Minibinder design against an Achromobacter malic enzyme-like protein

The target is a malic enzyme-like NAD(P)-binding protein from Achromobacter.

Target sequence, possibly a single domain: MKIPVFHDDQHGTAITVSAAFINGLKVVGKDIKQVKVVTSGAGAAALACLDLMVDLGLPLENVWVTDIEGVVYEGRTVLMDPDKARFAQKTDARKLAEVIEGADVFLGLSAGGVLKPEMVAAMGPRPLILALANPTPEIL

Starting minibinder: QPREIEIVLVSGGRVISGKVLEGLSDEDLEALIDLFNEFMEEAEEAAEEGDEEKIEAVVEKYTKKFSEAYEEIEKKLRQ

Predicted starting complex, target first:
């Protein structure tokens, strides 16, 4: 029995997203240590991408995670697990629109339809909109 | 006011669209974000069905649509 020759689409996704993030920041002249990153999606694959970006120099305090219940904030109990909790921020913000203001990067790592033009207009200068458009079903 | 934006789409472990656009009008920004959301919704629907042919069709369709949108915006900016 042969193992399938190629699974790069599934195994390479986090690396490809992180590489696109690094290269995207270089293109717009931003420092990974100083950017504010807001995500839509908090499944296992999304958190793996963020972990890799943090390993590459993105400060954990600059990462704002959202999911279908809104902002992942310190003390939230609904739809929480230990991996997601590592990204919880101390904040009164509850909605994506609140945390995306001034952000340098939006990472779309889940369902579409959440990003609105007014949200992008409220981001910082030269924003990077990066999306994983065809995720293998998220590893929960 | 004209805006600068970088849009990068990743699918199947590849970057399928990556572009920096400068001098965007509000109308052009809105059109791009509408296209972005349309792509994400169709891609999600195809992925939920597990139909790789539909996924590839959605990717091909929107690769073309984004390319056309970028060309149209760039033509306006050269005027």
């Amino acid at each position: 029995m042969k193992i399938p020759v190629f699974h790069d689409d599934q195994h390479g996704t986090a690396i490809t997203v992180s590489a696109a993030f690094i290269n995207g920041l270089k293109v717009v002249g931003k420092d990974i240590k100083q950017v504010k990153v807001v995500t839509s999606g908090a499944g296992a694959a999304a958190l793996a991408c963020l972990d890799l970006m943090v390993d590459l120099g993105l400060p954990l305090e600059n990462v704002w995670v959202t999911d279908i219940e809104g902002v992942v904030y310190e003390g939230r109990t609904v739809l929480m697990d230990p991996d997601k909790a590592r990204f919880a921020q101390k904040t009164d913000a509850r909605k994506l629109a609140e945390v995306i203001e001034g952000a340098d990067v939006f990472l779309g790592l889940s369902a579409g339809g959440v990003l609105k033009p007014e949200m992008v207009a409220a981001m910082g200068p030269r924003p990077l909109i990066l999306a994983l458009a065809n995720p293998t079903p998220e590893i929960l | 006011q004209p805006r600068e934006i970088e849009i990068v789409l990743v699918s199947g472990g590849r970057v399928i669209s990556g572009k920096v656009l400068e001098g965007l009008s509000d109308e052009d920004l809105e059109a791009l974000i509408d296209l972005f959301n349309e792509f994400m919704e169709e891609a999600e629907e195809a992925a939920e069905e597990g139909d790789e042919e539909k996924i590839e069709a959605v990717v091909e369709k929107y690769t073309k649509k984004f390319s056309e949108a970028y060309e149209e915006i760039e033509k306006k900016l050269r005027q």

All structures here are modelled, and the effects on binding are predicted from them rather than measured.

1. The binder carrying F39E+A47I is predicted to fall far short of the starting design, which remains the incumbent, or best so far. In the binder's first helix, F39 rests on target A133, while A47 just reaches target N134 and P135. The mutant cannot be placed reliably on the target. A charge replacing an aromatic ring, or extra bulk beside this target loop, could be responsible.

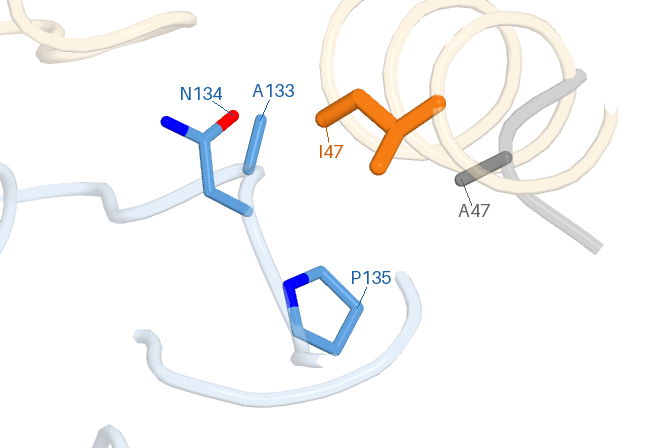
A47I beside target A133, N134 and P135, with the old side chain gray, the new one orange and target residues blue. Each close-up shows one of several predicted models, with close polar atoms joined by dashes; only those that persist from model to model count as bonds in the text.

2. The E6M+K19Y mutant is expected to bind about as well as the incumbent and is not kept. E6, in the binder's first strand, lies against target G24, V27, V28 and L128 and forms backbone hydrogen bonds with target P127 and I129. Methionine preserves all of this, suggesting that these contacts do not need the acidic group. Binder position 19, in the second strand, has no consistent target contact as lysine or tyrosine.

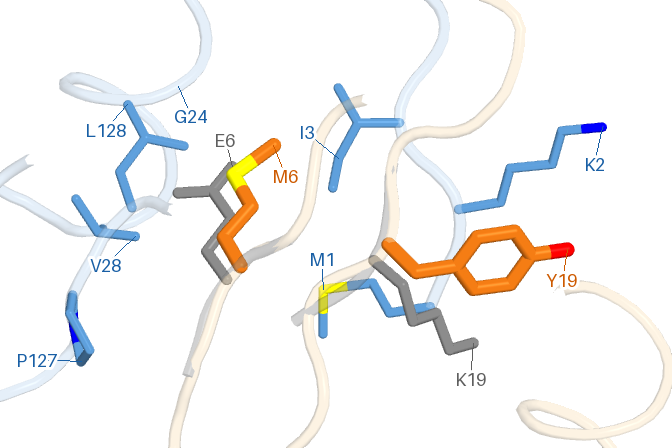
E6M and K19Y, with target residues including G24, V28, P127 and L128.

3. For E6R+L29N, predicted affinity is far lower than the incumbent's. Binder L29, in the first helix, normally covers target V120, and the mutant has no dependable binding mode. Polar asparagine may suit that nonpolar spot poorly, though arginine may also disturb the packing of binder position 6 against target V27 and V28.

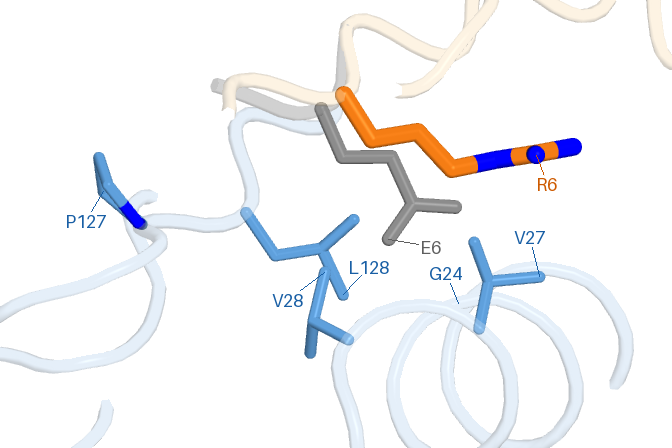
E6R with target G24, V27, V28, P127 and L128.

4. With E6M+G13P installed, the design is modelled as roughly equivalent, and the incumbent stays. Methionine again keeps the contacts of binder E6. Binder G13, in a loop, makes a backbone hydrogen bond to target T16, whereas proline only grazes that residue. The bond therefore seems to contribute little here.

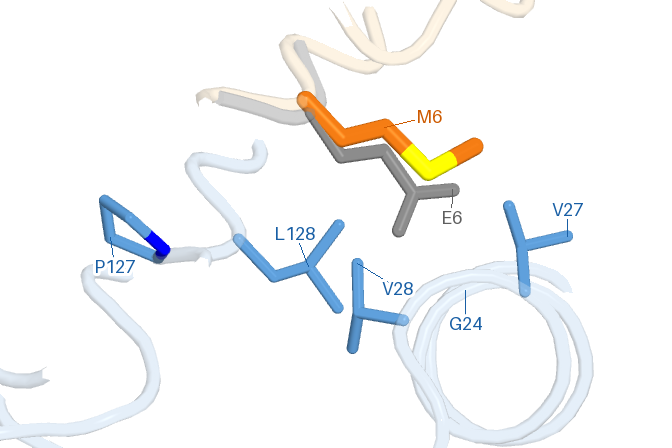
E6M with target G24, V27, V28, P127 and L128.

5. With I5L+S11P, the binder is predicted to grip the target less well. Binder residue 5 shifts from target I129 to P127, and binder E6 loses target G24. Binder position 11 stays at the fringe, near target N134. Both swaps could weaken the first strand, since leucine favors strands less than isoleucine does and proline lacks a backbone NH.

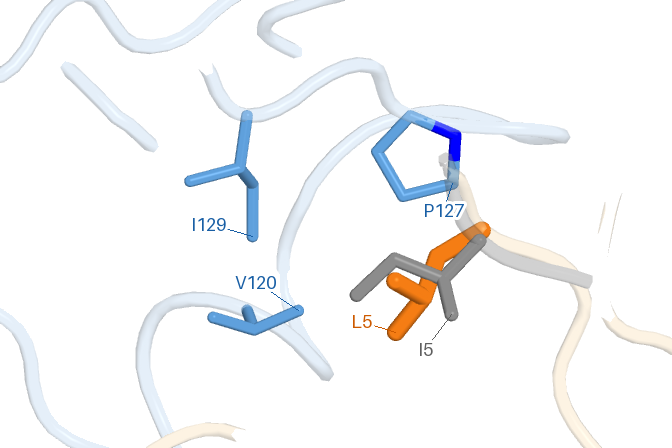
I5L with target V120, P127 and I129.

6. The computed binding call for G12P+E44A is a probable loss. Proline settles against target N134, which glycine hardly reaches, and alanine keeps the contact of binder E44 with target A111. Binder V10 also picks up target L130. These contacts do not explain a loss.

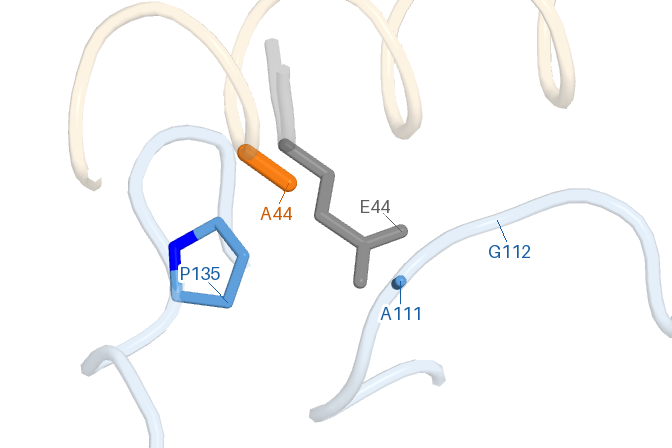
E44A with target A111, G112 and P135.

7. The binder carrying E4G+A43S far outperforms the incumbent in predicted binding and replaces it. Both positions loosen their own contacts: binder residue 4 with target R126, and binder residue 43 with target A133. Elsewhere, binder E22 gains a salt bridge to target R126 and binder S11 a hydrogen bond to target N134. Removing the side chain at position 4 may free the arginine for a better partner, but neither swap is tested alone.

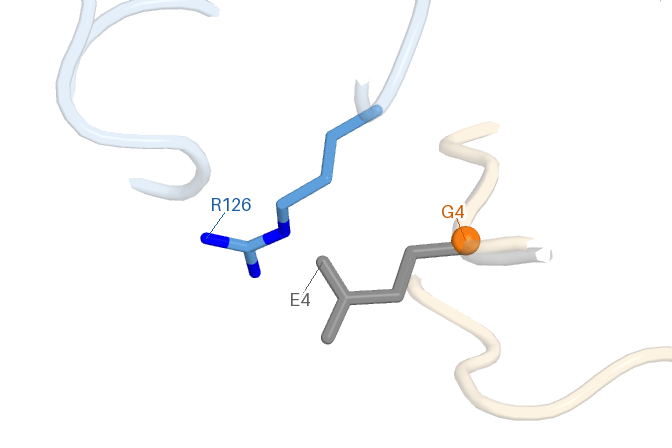
E4G beside target R126.

8. The R3N+E6P swaps are expected to leave the binder far less able to bind than the new incumbent. Before the change, binder R3 leans on target A121 and binder E6 pairs with the backbone of target P127 and I129. Afterward, no reliable complex emerges. Proline cannot donate a backbone hydrogen bond, so broken strand pairing is a plausible cause, although R3N may contribute.

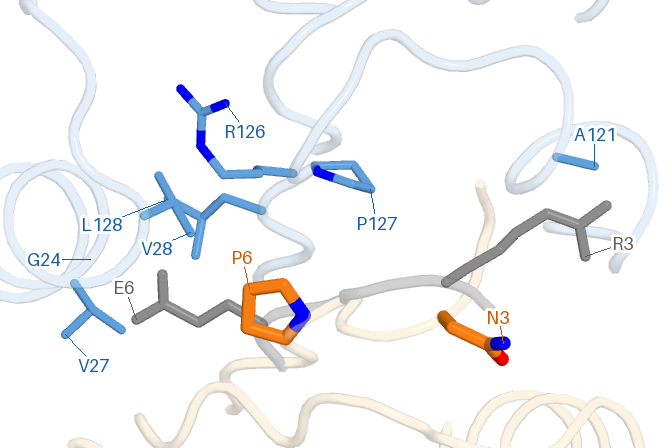
E6P and R3N, with target residues including V27, V28, A121, R126 and P127.

9. For E6K+E22R, modelled affinity is lower than the incumbent's. Lysine retains the contacts of binder position 6, but E22R removes the salt bridge to target R126 and substitutes a like charge, which plausibly hurts. Binder I7 gains target I129, while binder V8 loses target L128 and binder G13 its bond to target T16.

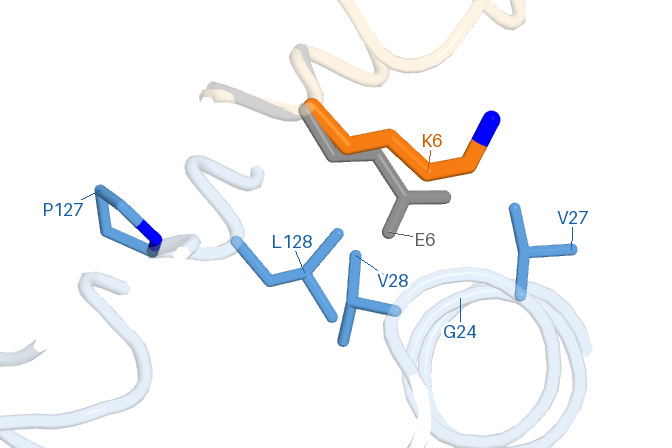
E6K with target G24, V27, V28, P127 and L128.

10. With E6I+V10I installed, the design is predicted to be a comparable binder and is not adopted. Binder I10 meets target T16, V17 and L132, as valine does, and both swapped positions keep their backbone pairing. Binder residue 6 loses target G24, and binder V8 loses target L128. Isoleucine appears to fit the strand at both sites, though opposing effects could be cancelling.

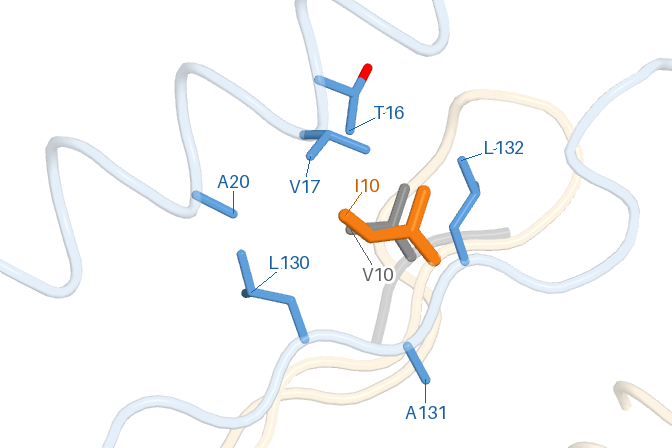
V10I with target residues including T16, V17 and L132.

11. With R3I+E6H, the binder's predicted grip is weaker. Histidine keeps the contacts of binder E6, but isoleucine gives up the contact of binder R3 with target A121. Binder S11 also loses its hydrogen bond to target N134. These losses may outweigh the new contacts of binder I7 with target I129 and binder M40 with target G112.

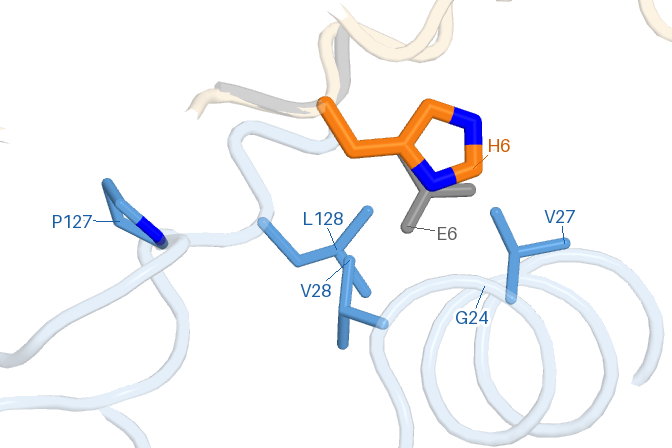
E6H with target G24, V27, V28, P127 and L128.

12. The computed call for I5F+V59A is a large loss. Phenylalanine spans target P127 as well as I129, but binder E6 and V8 lose target G24 and L128, respectively. In the binder's second helix, V59A removes a glancing contact with target N134. The bulky ring may displace the strand, and alanine may support the binder's own fold less well.

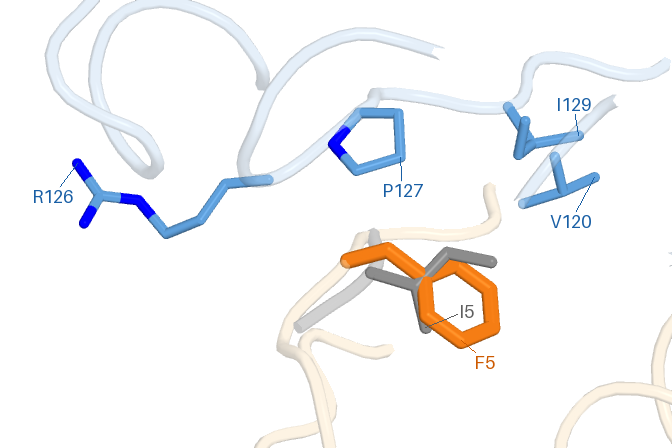
I5F with target V120, R126, P127 and I129.

13. The binder carrying V10I+A47S is predicted to outperform the incumbent, and both swaps are carried forward. Serine turns the packing of binder A47 against target N134 into a hydrogen bond, a natural role for a small hydroxyl group beside a polar residue. Binder I10 keeps target V17 and L132 and its backbone pairing, but leaves target T16. Binder G12 gains a backbone bond to target A133, while binder V8 loses target L128. V10I brings no gain alongside E6I, which hints at a role for serine without isolating it.

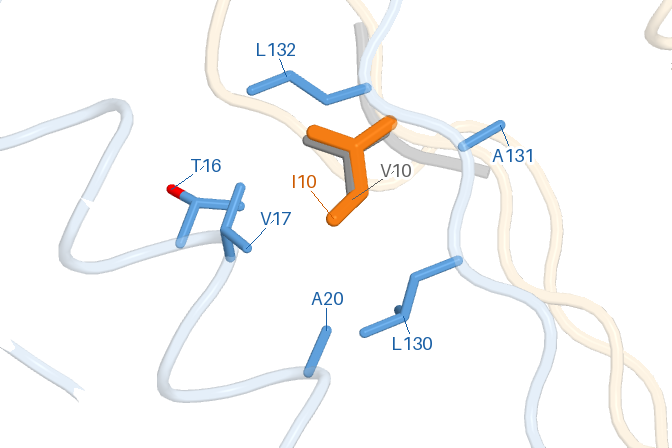
V10I with target T16, V17, A20 and L130 to L132.

14. The G4E+E6L mutant is expected to bind far less well than the incumbent. Restored binder E4 forms a salt bridge with target R126, and leucine keeps the contacts of binder E6. Binder I5 and I10 gain some packing, but binder G12 loses its bond to target A133 and binder M40 loses target L109. Together with mutant 7, this suggests that glycine suits position 4 better, even when glutamate finds a charged partner, though E6L may share the cost.

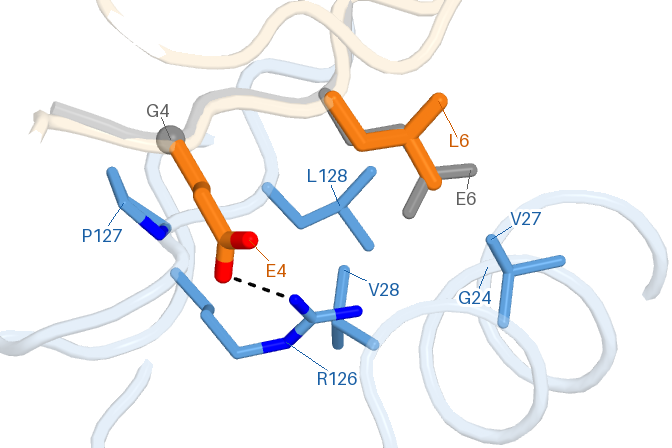
E6L and G4E with target G24, V27, V28 and R126 to L128.

15. For I10W+M40H, predicted affinity is far lower. In the incumbent, binder I10 fits against target V17 and L132, and binder M40 against target L109 and A131. The mutant has no trustworthy placement. Tryptophan may be too large for the first site, or histidine too polar and rigid for the second.

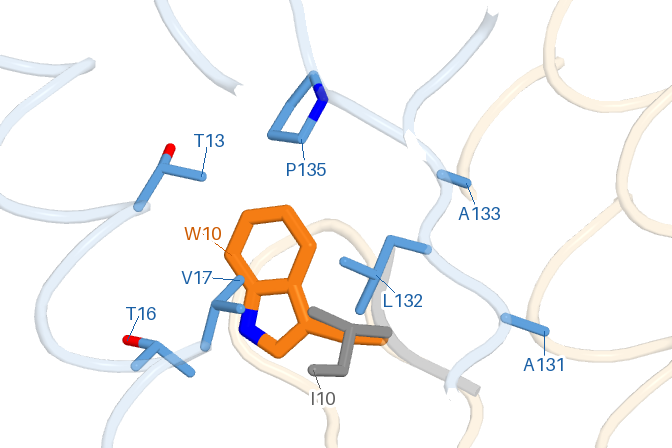
I10W with target residues including T16, V17, A131, L132 and A133.

16. With R3Q+F39V installed, the design is modelled as an inferior binder. Glutamine only skims the area around target A121, and valine scarcely reaches target A133, both of which the old side chains contact. Binder I5 moves from target I129 to P127, and binder E6 loses target G24 and V28, although binder I7 and I10 gain contacts. The shorter side chains may anchor the binder less securely.

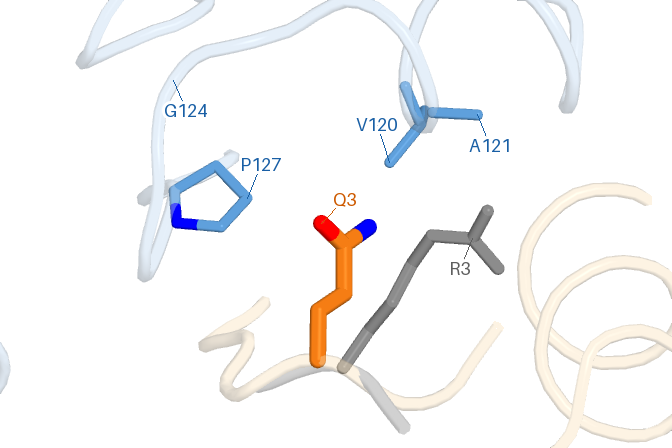
R3Q with target V120, A121, G124 and P127.

17. With K19Y+F36V, the binder is predicted to grip better and becomes the incumbent. Binder Y19 now lies on target V27, a contact absent in mutant 2. Valine gives up the contacts of binder F36 with target F106, L115, I129 and A131, yet binder I7, I10 and M40 gain target I129, T16 and L132, respectively. Binder G12 and G13 lose their hydrogen bonds to the target, and binder I33 loses target K116. Removing the ring may let neighboring side chains settle closer, but its effect cannot be separated from that of the tyrosine.

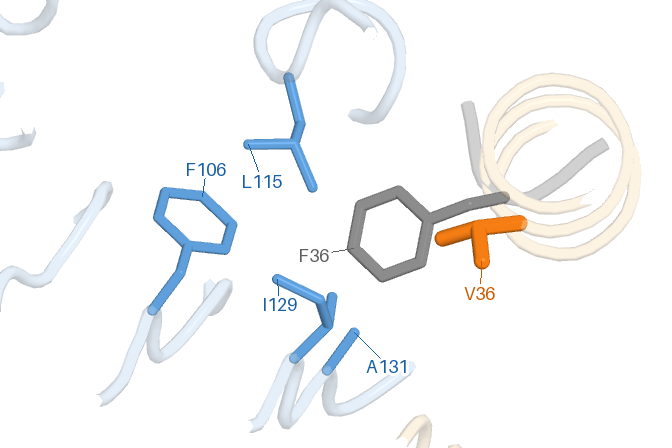
F36V with target F106, L115, I129 and A131.

The best design overall carries E4G+V10I+K19Y+F36V+A43S+A47S. Its interface is modelled with confidence, and it is predicted to bind far better than the starting design.

Final sequence: QPRGIEIVLISGGRVISGYVLEGLSDEDLEALIDLVNEFMEESEEASEEGDEEKIEAVVEKYTKKFSEAYEEIEKKLRQ

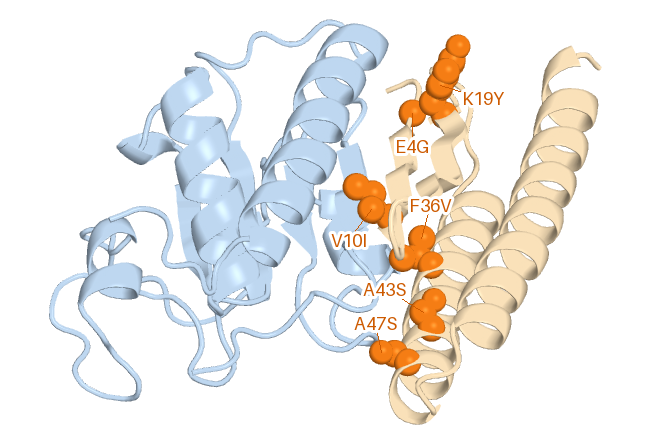
The final complex, with the target pale blue, the binder pale orange and side chains that differ from the start as orange spheres.

The predictions favor a binder strand that pairs with the target backbone from P127 to A133 through binder positions 6, 8 and 10. Branched nonpolar side chains suit it: binder I5 and I7 on target I129, binder V8 on target L130, and isoleucine or valine at position 10 against target V17 and L132. Binder position 6 accepts glutamate, methionine or isoleucine, and a tyrosine at 19 can add cover over target V27.

Along the binder's first helix, the favored designs keep nonpolar L29 and I33 over target V120, F39 on target A133 and M40 on target A131, with binder N37 hydrogen bonded to the backbone of target L115. They place small polar residues, binder S11, S43 and S47, near target N134. They also carry glycine at 4 and valine at 36, so a smaller side chain with less direct contact can belong to a better design.

The predictions argue against proline in the pairing strand, large aromatics at binder positions 5 and 10, polar replacements at 29, 39 and 40, and glutamate at 4. Mutants that replace binder R3, shorten F39, or put a basic residue at 6 or 22 also fare worse. Every mutant combines two swaps, so each single-position preference remains an inference.